The target is a replication-relaxation family protein from Streptomyces, or possibly one domain of it. The site lies near the start of its chain, where a helical surface runs beside an exposed strand.

Target sequence: MAASKTGLREHGLALVDTVIALHQAQLADHADWRVEAPHPTPAGNLLPDGVVLLADGSSAFVEIDRTMSYARLIAKLERYDAYRGAPAAGRGNATRPPRSHWQENYAGPSLDRPFPPVLFVFAPARRRAAPDTREAAFHERAGRVGSVDYRLTVATTTLALLTEHGAGRAVWRVVGNHRGEERRTMAALPKAR

Starting design, a 63-residue minibinder: MKFILRVNGKKVHLDNVDQVDASPGYSVIVIDKDGDYIELVFDSEEKRDRIKEIIELLAEYFS

Here is the predicted structure of the unmutated complex.
């Protein structure tokens, strides 16, 4: 991403607003977030804008979009799928078999939590289509990616919905074939497997 | 009450931040309300500046 200083600042502000919105909705327990954390894939690191520990003890990936092309957004979904499928690495033994990076970090000690949902937040940017227009175009394109329906939970919102209506409200659209435009609460998102 | 941002393998306690400074070598110095500090080292000015601003804004919110 070739961002100017102004664009970098606006991207950071959108992430901060998202953190605050999740906290105000009591969806994120005490602002426990990771930022700039590398997530290895065979094709290189995936770098989510943030990873949040939700109040129910599960985690979610957060992606702020202001300016990315739709092709790059779709490629990002493919990188999440590659991260999910990345092989286990490191040491294991009879009592603790080796775990993949996502299993070590997000599946819990018993491997009983699913792969975290990927949450896209579309935020305004100068000389770009409005966030709701970009959200709709993303859904049209991402709905054709078969792995999204079966391996990943991907949901979207706009920054305005988060800040004006609240992240705990029915502001989230689920990406997938035949999902329509219905918005749901975060609690109603499907679980990935 | 915990308000934690995890970055660069370290924890920033957002409710205990006094000051956040940029320093040479793509570093951020986070000084807590007791005067102790940690150093966060990055591999680029872009990452350093982005993380510095995130910490400042969240610390202001959780102060």
């Amino acid at each position: 991403m070739a961002a100017s200083k102004t664009g970098l600042r606006e991207h950071g502000l959108a992430l901060v607003d998202t953190v605050i919105a999740l906290h105000q909705a009591q969806l994120a327990d005490h602002a426990d977030w990771r930022v700039e954390a590398p997530h290895p894939t065979p094709a290189g690191n995936l770098l989510p804008d943030g990873v949040v520990l939700l109040a129910d003890g599960s985690s979610a990936f957060v992606e702020i979009d202001r300016t990315m092309s739709y092709a790059r957004l779709i490629a990002k979904l493919e990188r999440y799928d590659a991260y999910r499928g990345a092989p286990a690495a490191g040491r294991g033994n009879a009592t603790r078999p080796p775990r993949s990076h996502w299993q070590e970090n997000y599946a819990g000690p018993s491997l009983d939590r699913p792969f975290p949902p990927v949450l896209f937040v579309f935020a305004p940017a100068r000389r770009r289509a409005a966030p709701d227009t970009r959200e709709a175009a993303f859904h049209e394109r991402a709905g054709r990616v078969g792995s999204v329906d079966y391996r990943l939970t991907v949901a979207t919102t706009t920054l305005a919905l988060l800040t004006e209506h609240g992240a705990g409200r029915a502001v989230w659209r689920v990406v997938g074939n035949h999902r329509g435009e219905e918005r749901r609460t975060m609690a109603a998102l499907p679980k990935a497997r | 009450m915990k308000f934690i941002l995890r970055v660069n393998g370290k924890k920033v306690h957002l409710d205990n931040v006094d000051q956040v400074d940029a320093s040479p070598g793509y570093s951020v110095i986070v000084i807590d309300k007791d005067g102790d500090y940690i150093e966060l080292v990055f591999d680029s000015e872009e990452k350093r500046d982005r993380i510095k601003e995130i910490i400042e804004l969240l610390a202001e919110y959780f102060s």

All structures and outcomes here are computed, not measured, with each effect judged by comparing predicted interfaces.

At the start, binder Ile4 and Arg6 pair with the target strand through backbone hydrogen bonds to Ala31, Trp33 and Val35. A binder helix lays Ile54, Leu57, Leu58 and Tyr61 along target Gly12, Val16, Val19, Ile20 and His23. Each step modifies the running best and is compared with it.

## Step 1: Position 1

Q: What does M1R do at the binder's N-terminus?

A: The predicted effect is positive, and M1R is carried forward. Arginine rests against target His30, as methionine does. A charged side chain may suit a chain end near solvent, but the contacts do not explain the gain.

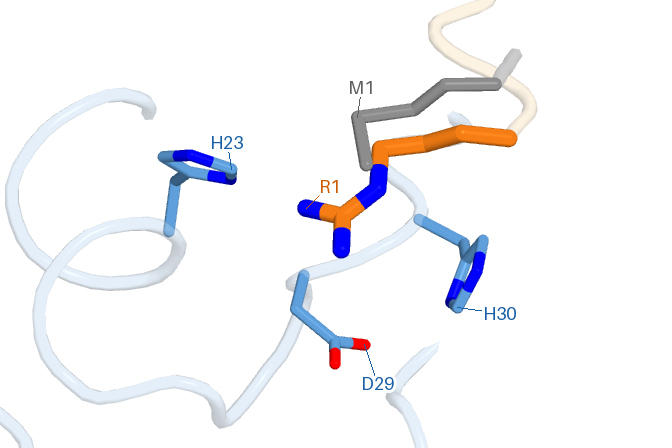
M1R, with the old side chain in gray, the new in orange, and target His23, Asp29 and His30 in blue. Only one of the repeated predictions is pictured each time, with dashes for its possible hydrogen bonds; some don't hold up in repeat predictions, and the text doesn't count them.

## Step 2: Position 3

Q: How does F3L fare in the loop before the binder's strand?

A: The modelled interface deteriorates sharply, so the running best stands. Phe3 lies against target His23, whereas leucine only grazes His30 and Ala31. Binder Tyr61 also loses its packing on His23, while gaining a hydrogen bond to target Gln24. In this setting, the smaller side chain seems to leave His23 poorly covered.

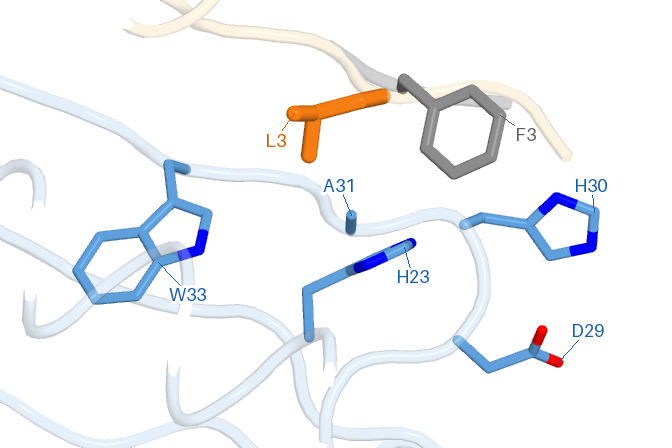
F3L beside target His23, His30, Ala31 and Trp33.

## Step 3: Positions 6 and 44

Q: What follows from R6K/S44D, in the binder's strand and a loop?

A: Predicted affinity falls steeply, and the pair is dropped. Lysine keeps arginine's salt bridge to target Asp32 and its backbone pairing, while position 44 has no steady target contact as either residue. Elsewhere, binder Ile4 and Tyr61 gain hydrogen bonds but stop packing against target Asp32 and His23, respectively. These modest shifts do not clearly account for so large a loss.

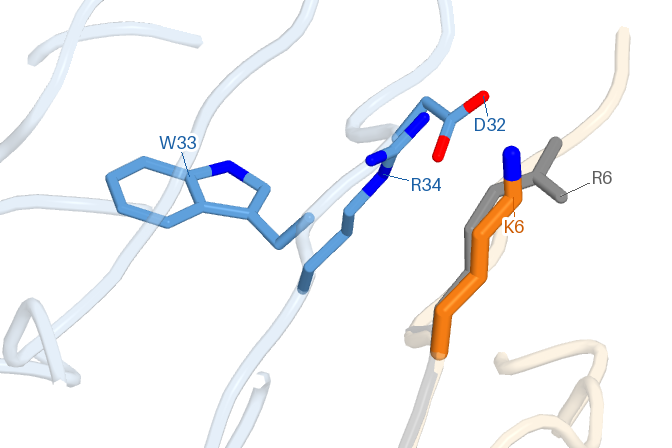
R6K opposite target Asp32, Trp33 and Arg34.

## Step 4: Positions 57 and 61

Q: What happens with L57Y/Y61M in the binder's helix?

A: This variant is far less likely to bind, by the model, and is set aside. In the running best, Leu57 touches target Val16, and Tyr61 covers target Ile20 and His23. The variant cannot be placed reliably, so its contacts are unknown. Crowding at 57 and loss of the ring at 61 are both plausible causes.

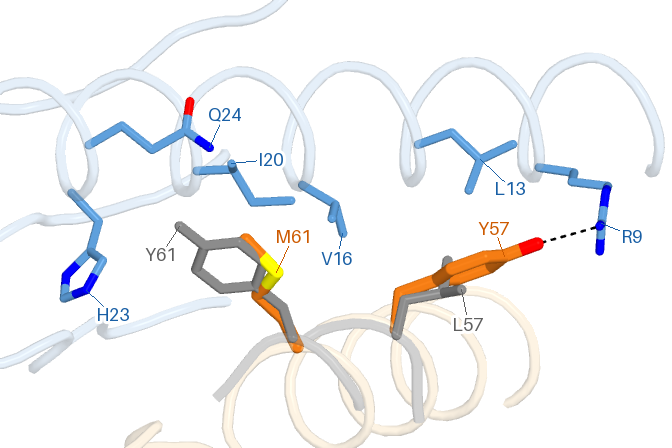
L57Y/Y61M with target Val16, Ile20, His23 and Gln24.

## Step 5: Positions 46 and 53

Q: How does E46Q/E53K, which replaces two acidic residues in the binder's helix, turn out?

A: It is computed to be unfavorable and is not kept. Gln46 meets target Leu8 just as glutamate does. At 53, however, a salt bridge to target Arg9 gives way to two neighboring positive charges. That repulsion is the likelier cause, though the substitutions are not tested separately.

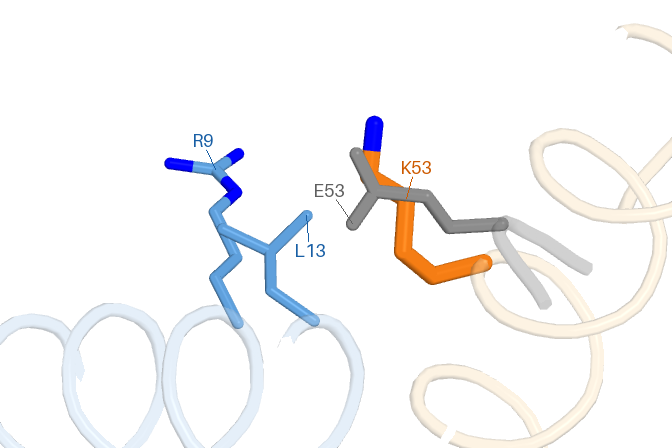
E53K near target Arg9 and Leu13.

## Step 6: Positions 50 and 57

Q: What is the effect of R50Y/L57A along the same helix?

A: Predicted affinity rises, and both substitutions join the running best. Binder position 50 gives up a salt bridge to target Glu36 but stays against Gly12, and the tyrosine adds packing on Leu8 and a hydrogen bond to His11. Glycine has no side chain, so it may leave room for a flat ring on the target helix. Binder Ala57 still reaches target Val16, and either change could contribute.

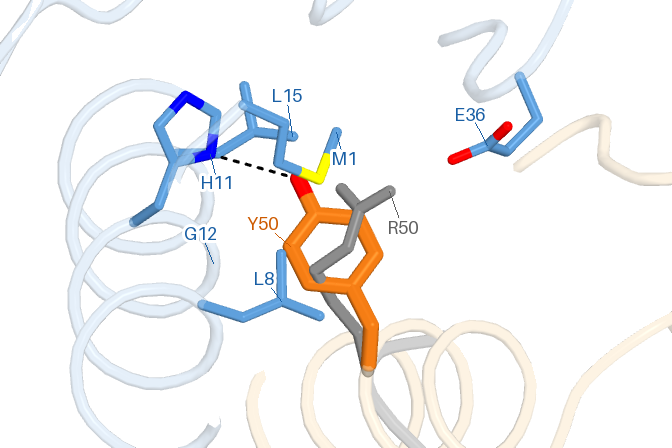
R50Y among target Leu8, His11, Gly12 and Glu36.

## Step 7: Positions 6 and 54

Q: What does R6Q/I54Y do, changing both the binder's strand and its helix?

A: The predicted effect is strongly negative, so neither is retained. Gln6 keeps the backbone pairing, but the salt bridge to target Asp32 becomes a hydrogen bond. Ile54 sits on target Gly12 and Val16, while tyrosine leaves Gly12 and extends to Leu15 and Val35. Binder Tyr50 loses its bond to target His11, although polar contacts appear elsewhere. The lost charge pair, the added bulk or both may be responsible.

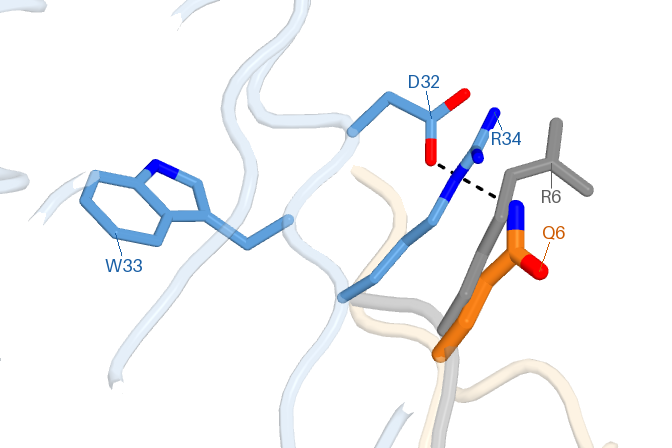
R6Q facing target Asp32, Trp33 and Arg34.

## Step 8: Positions 8 and 53

Q: How does the design respond to N8L/E53D, in a loop and the helix?

A: The modelled interface improves, making this the running best. Asn8 has no steady target contact, and its replacement just brushes target Val35. Asp53 keeps the salt bridge to target Arg9 without glutamate's packing, and binder Ile51 gains contact with target Glu36. A shorter acid appears sufficient at 53, but the gain cannot be assigned to either substitution.

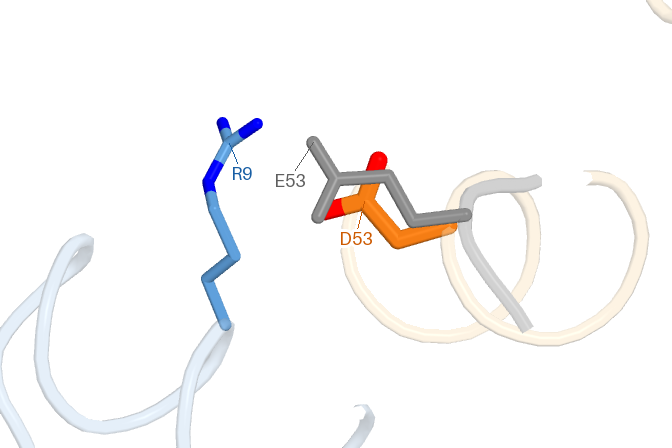
E53D next to target Arg9.

## Step 9: Positions 46 and 50

Q: What comes of E46A/Y50I, early in the binder's helix?

A: The pair is computed to be highly unfavorable and is discarded. Position 46 only skims target Leu8 before and after. Ile50 still touches that leucine but loses tyrosine's contacts with target His11 and Gly12, including the hydrogen bond. A short, branched side chain probably cannot cover the surface that the ring spans.

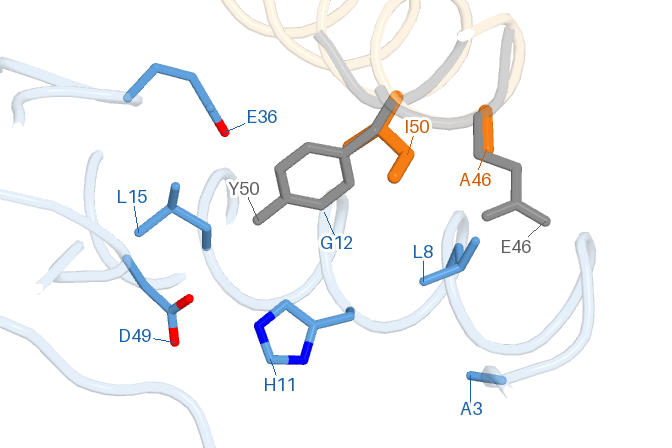
E46A/Y50I with target Leu8, His11 and Gly12.

## Step 10: Positions 4 and 58

Q: What about I4L/L58I, which exchanges isomers in the binder's strand and helix?

A: There is a large fall in predicted affinity, and the running best is unchanged. Leu4 preserves the backbone pairing and touches target Asp32. Ile58 keeps target Val16 but trades Val19 for Trp33. Binder Phe3 picks up Val19, and binder Ile51 shifts from target Glu36 to Val35. Branching closer to the backbone may disturb the helix's fit at 58, though I4L could share the blame.

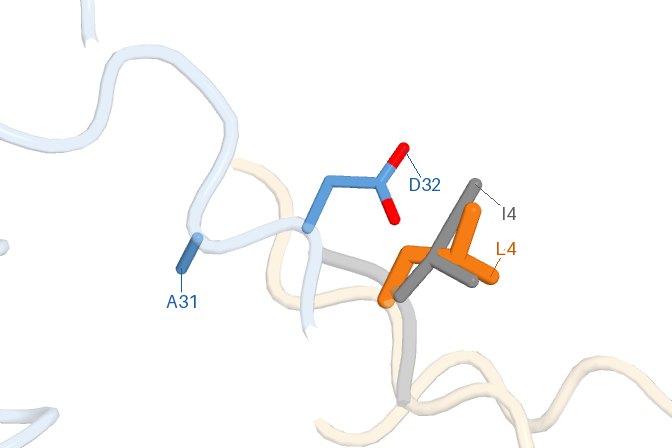
I4L alongside target Ala31 and Asp32.

## Step 11: Positions 50 and 51

Q: How does Y50H/I51R perform at adjacent helix positions?

A: By the model, binding becomes much less likely, so the pair is left behind. His50 retains contact with target Leu8 and the hydrogen bond to His11, but no longer packs against His11 or Gly12. Arg51 adds a salt bridge to target Glu36. This suggests that polar contacts do not make up for lost surface coverage here, though arginine may carry its own cost.

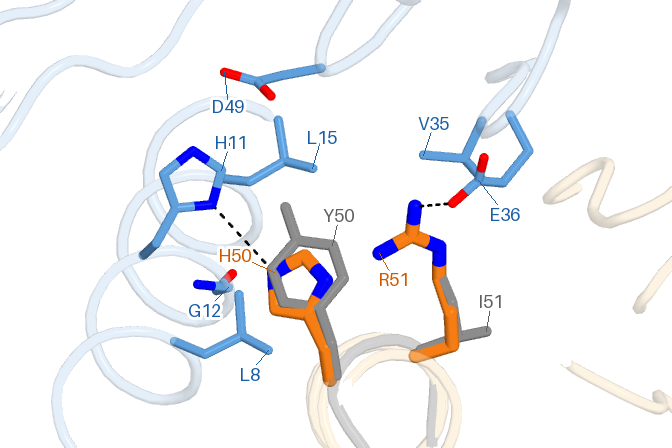
Y50H/I51R near target Leu8, His11, Gly12 and Glu36.

## Step 12: Positions 2 and 61

Q: What results from K2R/Y61H, near the binder's two ends?

A: The predicted effect is negative, and both are dropped. Position 2 exchanges packing on target His30 for a backbone hydrogen bond with Ala31. His61 still meets target Ile20 but lacks tyrosine's contact with His23 and hydrogen bond to Gln24. The smaller ring may not span this end of the target helix.

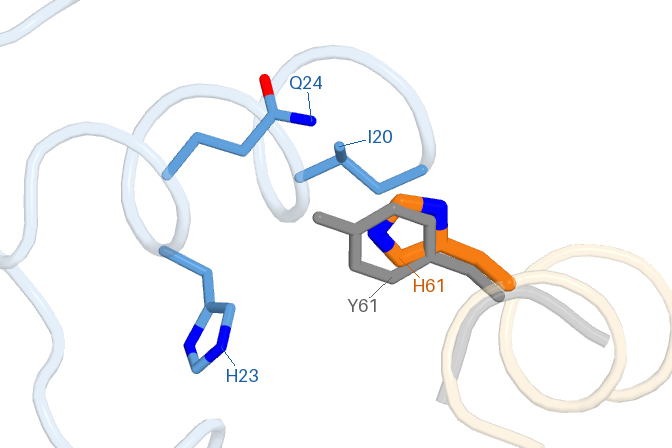
Y61H beside target Ile20, His23 and Gln24.

## Step 13: Positions 4 and 58

Q: What does I4L/L58K do to the interface?

A: The modelled interface deteriorates severely, and the running best holds. The variant has no dependable placement on the target. Binder Leu58 otherwise lies on target Val16 and Val19, where burying a charged lysine would probably be costly. I4L is also present in step 10, however, so its role remains unresolved.

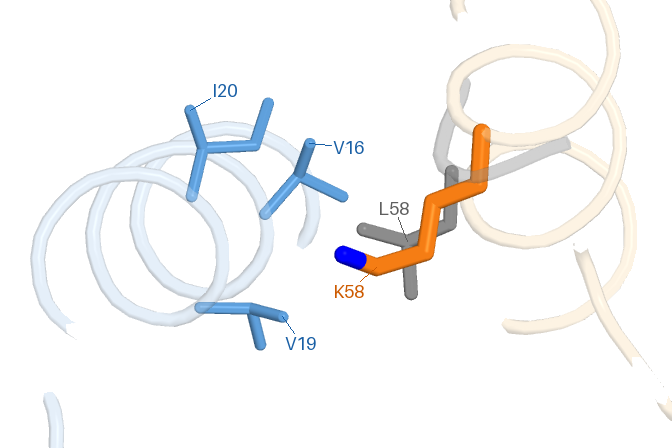
L58K, laid onto the earlier design's pose, with target Val16, Val19 and Ile20.

## Step 14: Positions 3 and 62

Q: What happens when F3L/F62M replaces two phenylalanines in the binder's loops?

A: The design is more likely to bind, by the model, and both substitutions are carried forward. Leu3 keeps target His23 and Ala31 and trades His30 for Val19, while Met62 keeps His23 and releases Ala31. Binder Arg1 and Lys2 now engage His23 too, and Leu58 reaches target Ile20, although Tyr50 and Tyr61 lose their hydrogen bonds to target His11 and Gln24.

F3L alone is strongly unfavorable in the step 2 prediction. Flexible methionine may let leucine settle differently, but the substitutions kept since then could also matter.

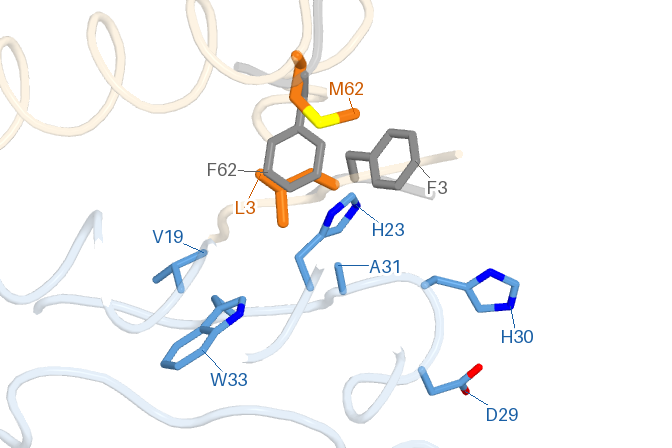
F3L/F62M around target Val19, His23, His30 and Ala31.

## Step 15: Positions 50 and 58

Q: How does Y50R/L58F fare in the binder's helix?

A: Predicted affinity drops a long way, and the pair is not adopted. Arg50 regains the salt bridge to target Glu36 but abandons Leu8, His11 and Gly12. Phe58 keeps leucine's partners and adds target Trp33, while binder Leu3 loses target Val19. Both the missing ring at 50 and crowding at 58 could contribute.

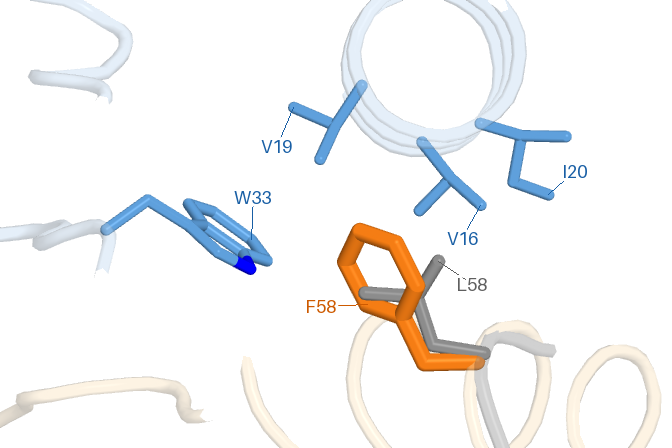
L58F among target Val16, Val19, Ile20 and Trp33.

## The resulting design

The overall best comes from step 14 and carries M1R/F3L/N8L/R50Y/E53D/L57A/F62M. Its interface is confidently predicted and is computed to be far more favorable than the starting one.

Final sequence: RKLILRVLGKKVHLDNVDQVDASPGYSVIVIDKDGDYIELVFDSEEKRDYIKDIIEALAEYMS

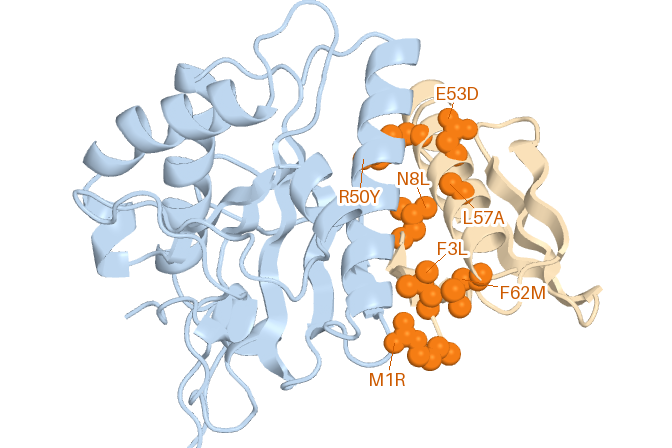
The final complex, with the target in pale blue, the binder in pale orange and side chains that differ from the start as orange spheres.

## What this target wants

The predictions favor a binder strand that pairs with target Ala31, Trp33 and Val35, with binder Ile4 in place and Arg6 bridging to target Asp32. Along the binder's helix, they favor tyrosine at 50 over target Leu8, His11 and Gly12, and an acid at 53 facing target Arg9. Aliphatic Ile54, Ala57 and Leu58 suit the nonpolar patch around target Val16. Binder Arg1, Leu3, Tyr61 and Met62 gather around target His23, with Leu3 favored only in the later design that includes Met62.

The predictions disfavor variants with a positive charge at 53, a replacement for Arg6, Tyr50 or Tyr61, an aromatic ring at 54, 57 or 58, or a charge or altered branching at 58. These cautions come from paired substitutions, so each is an inference. Overall, close coverage of the target helix appears to matter more than an added salt bridge.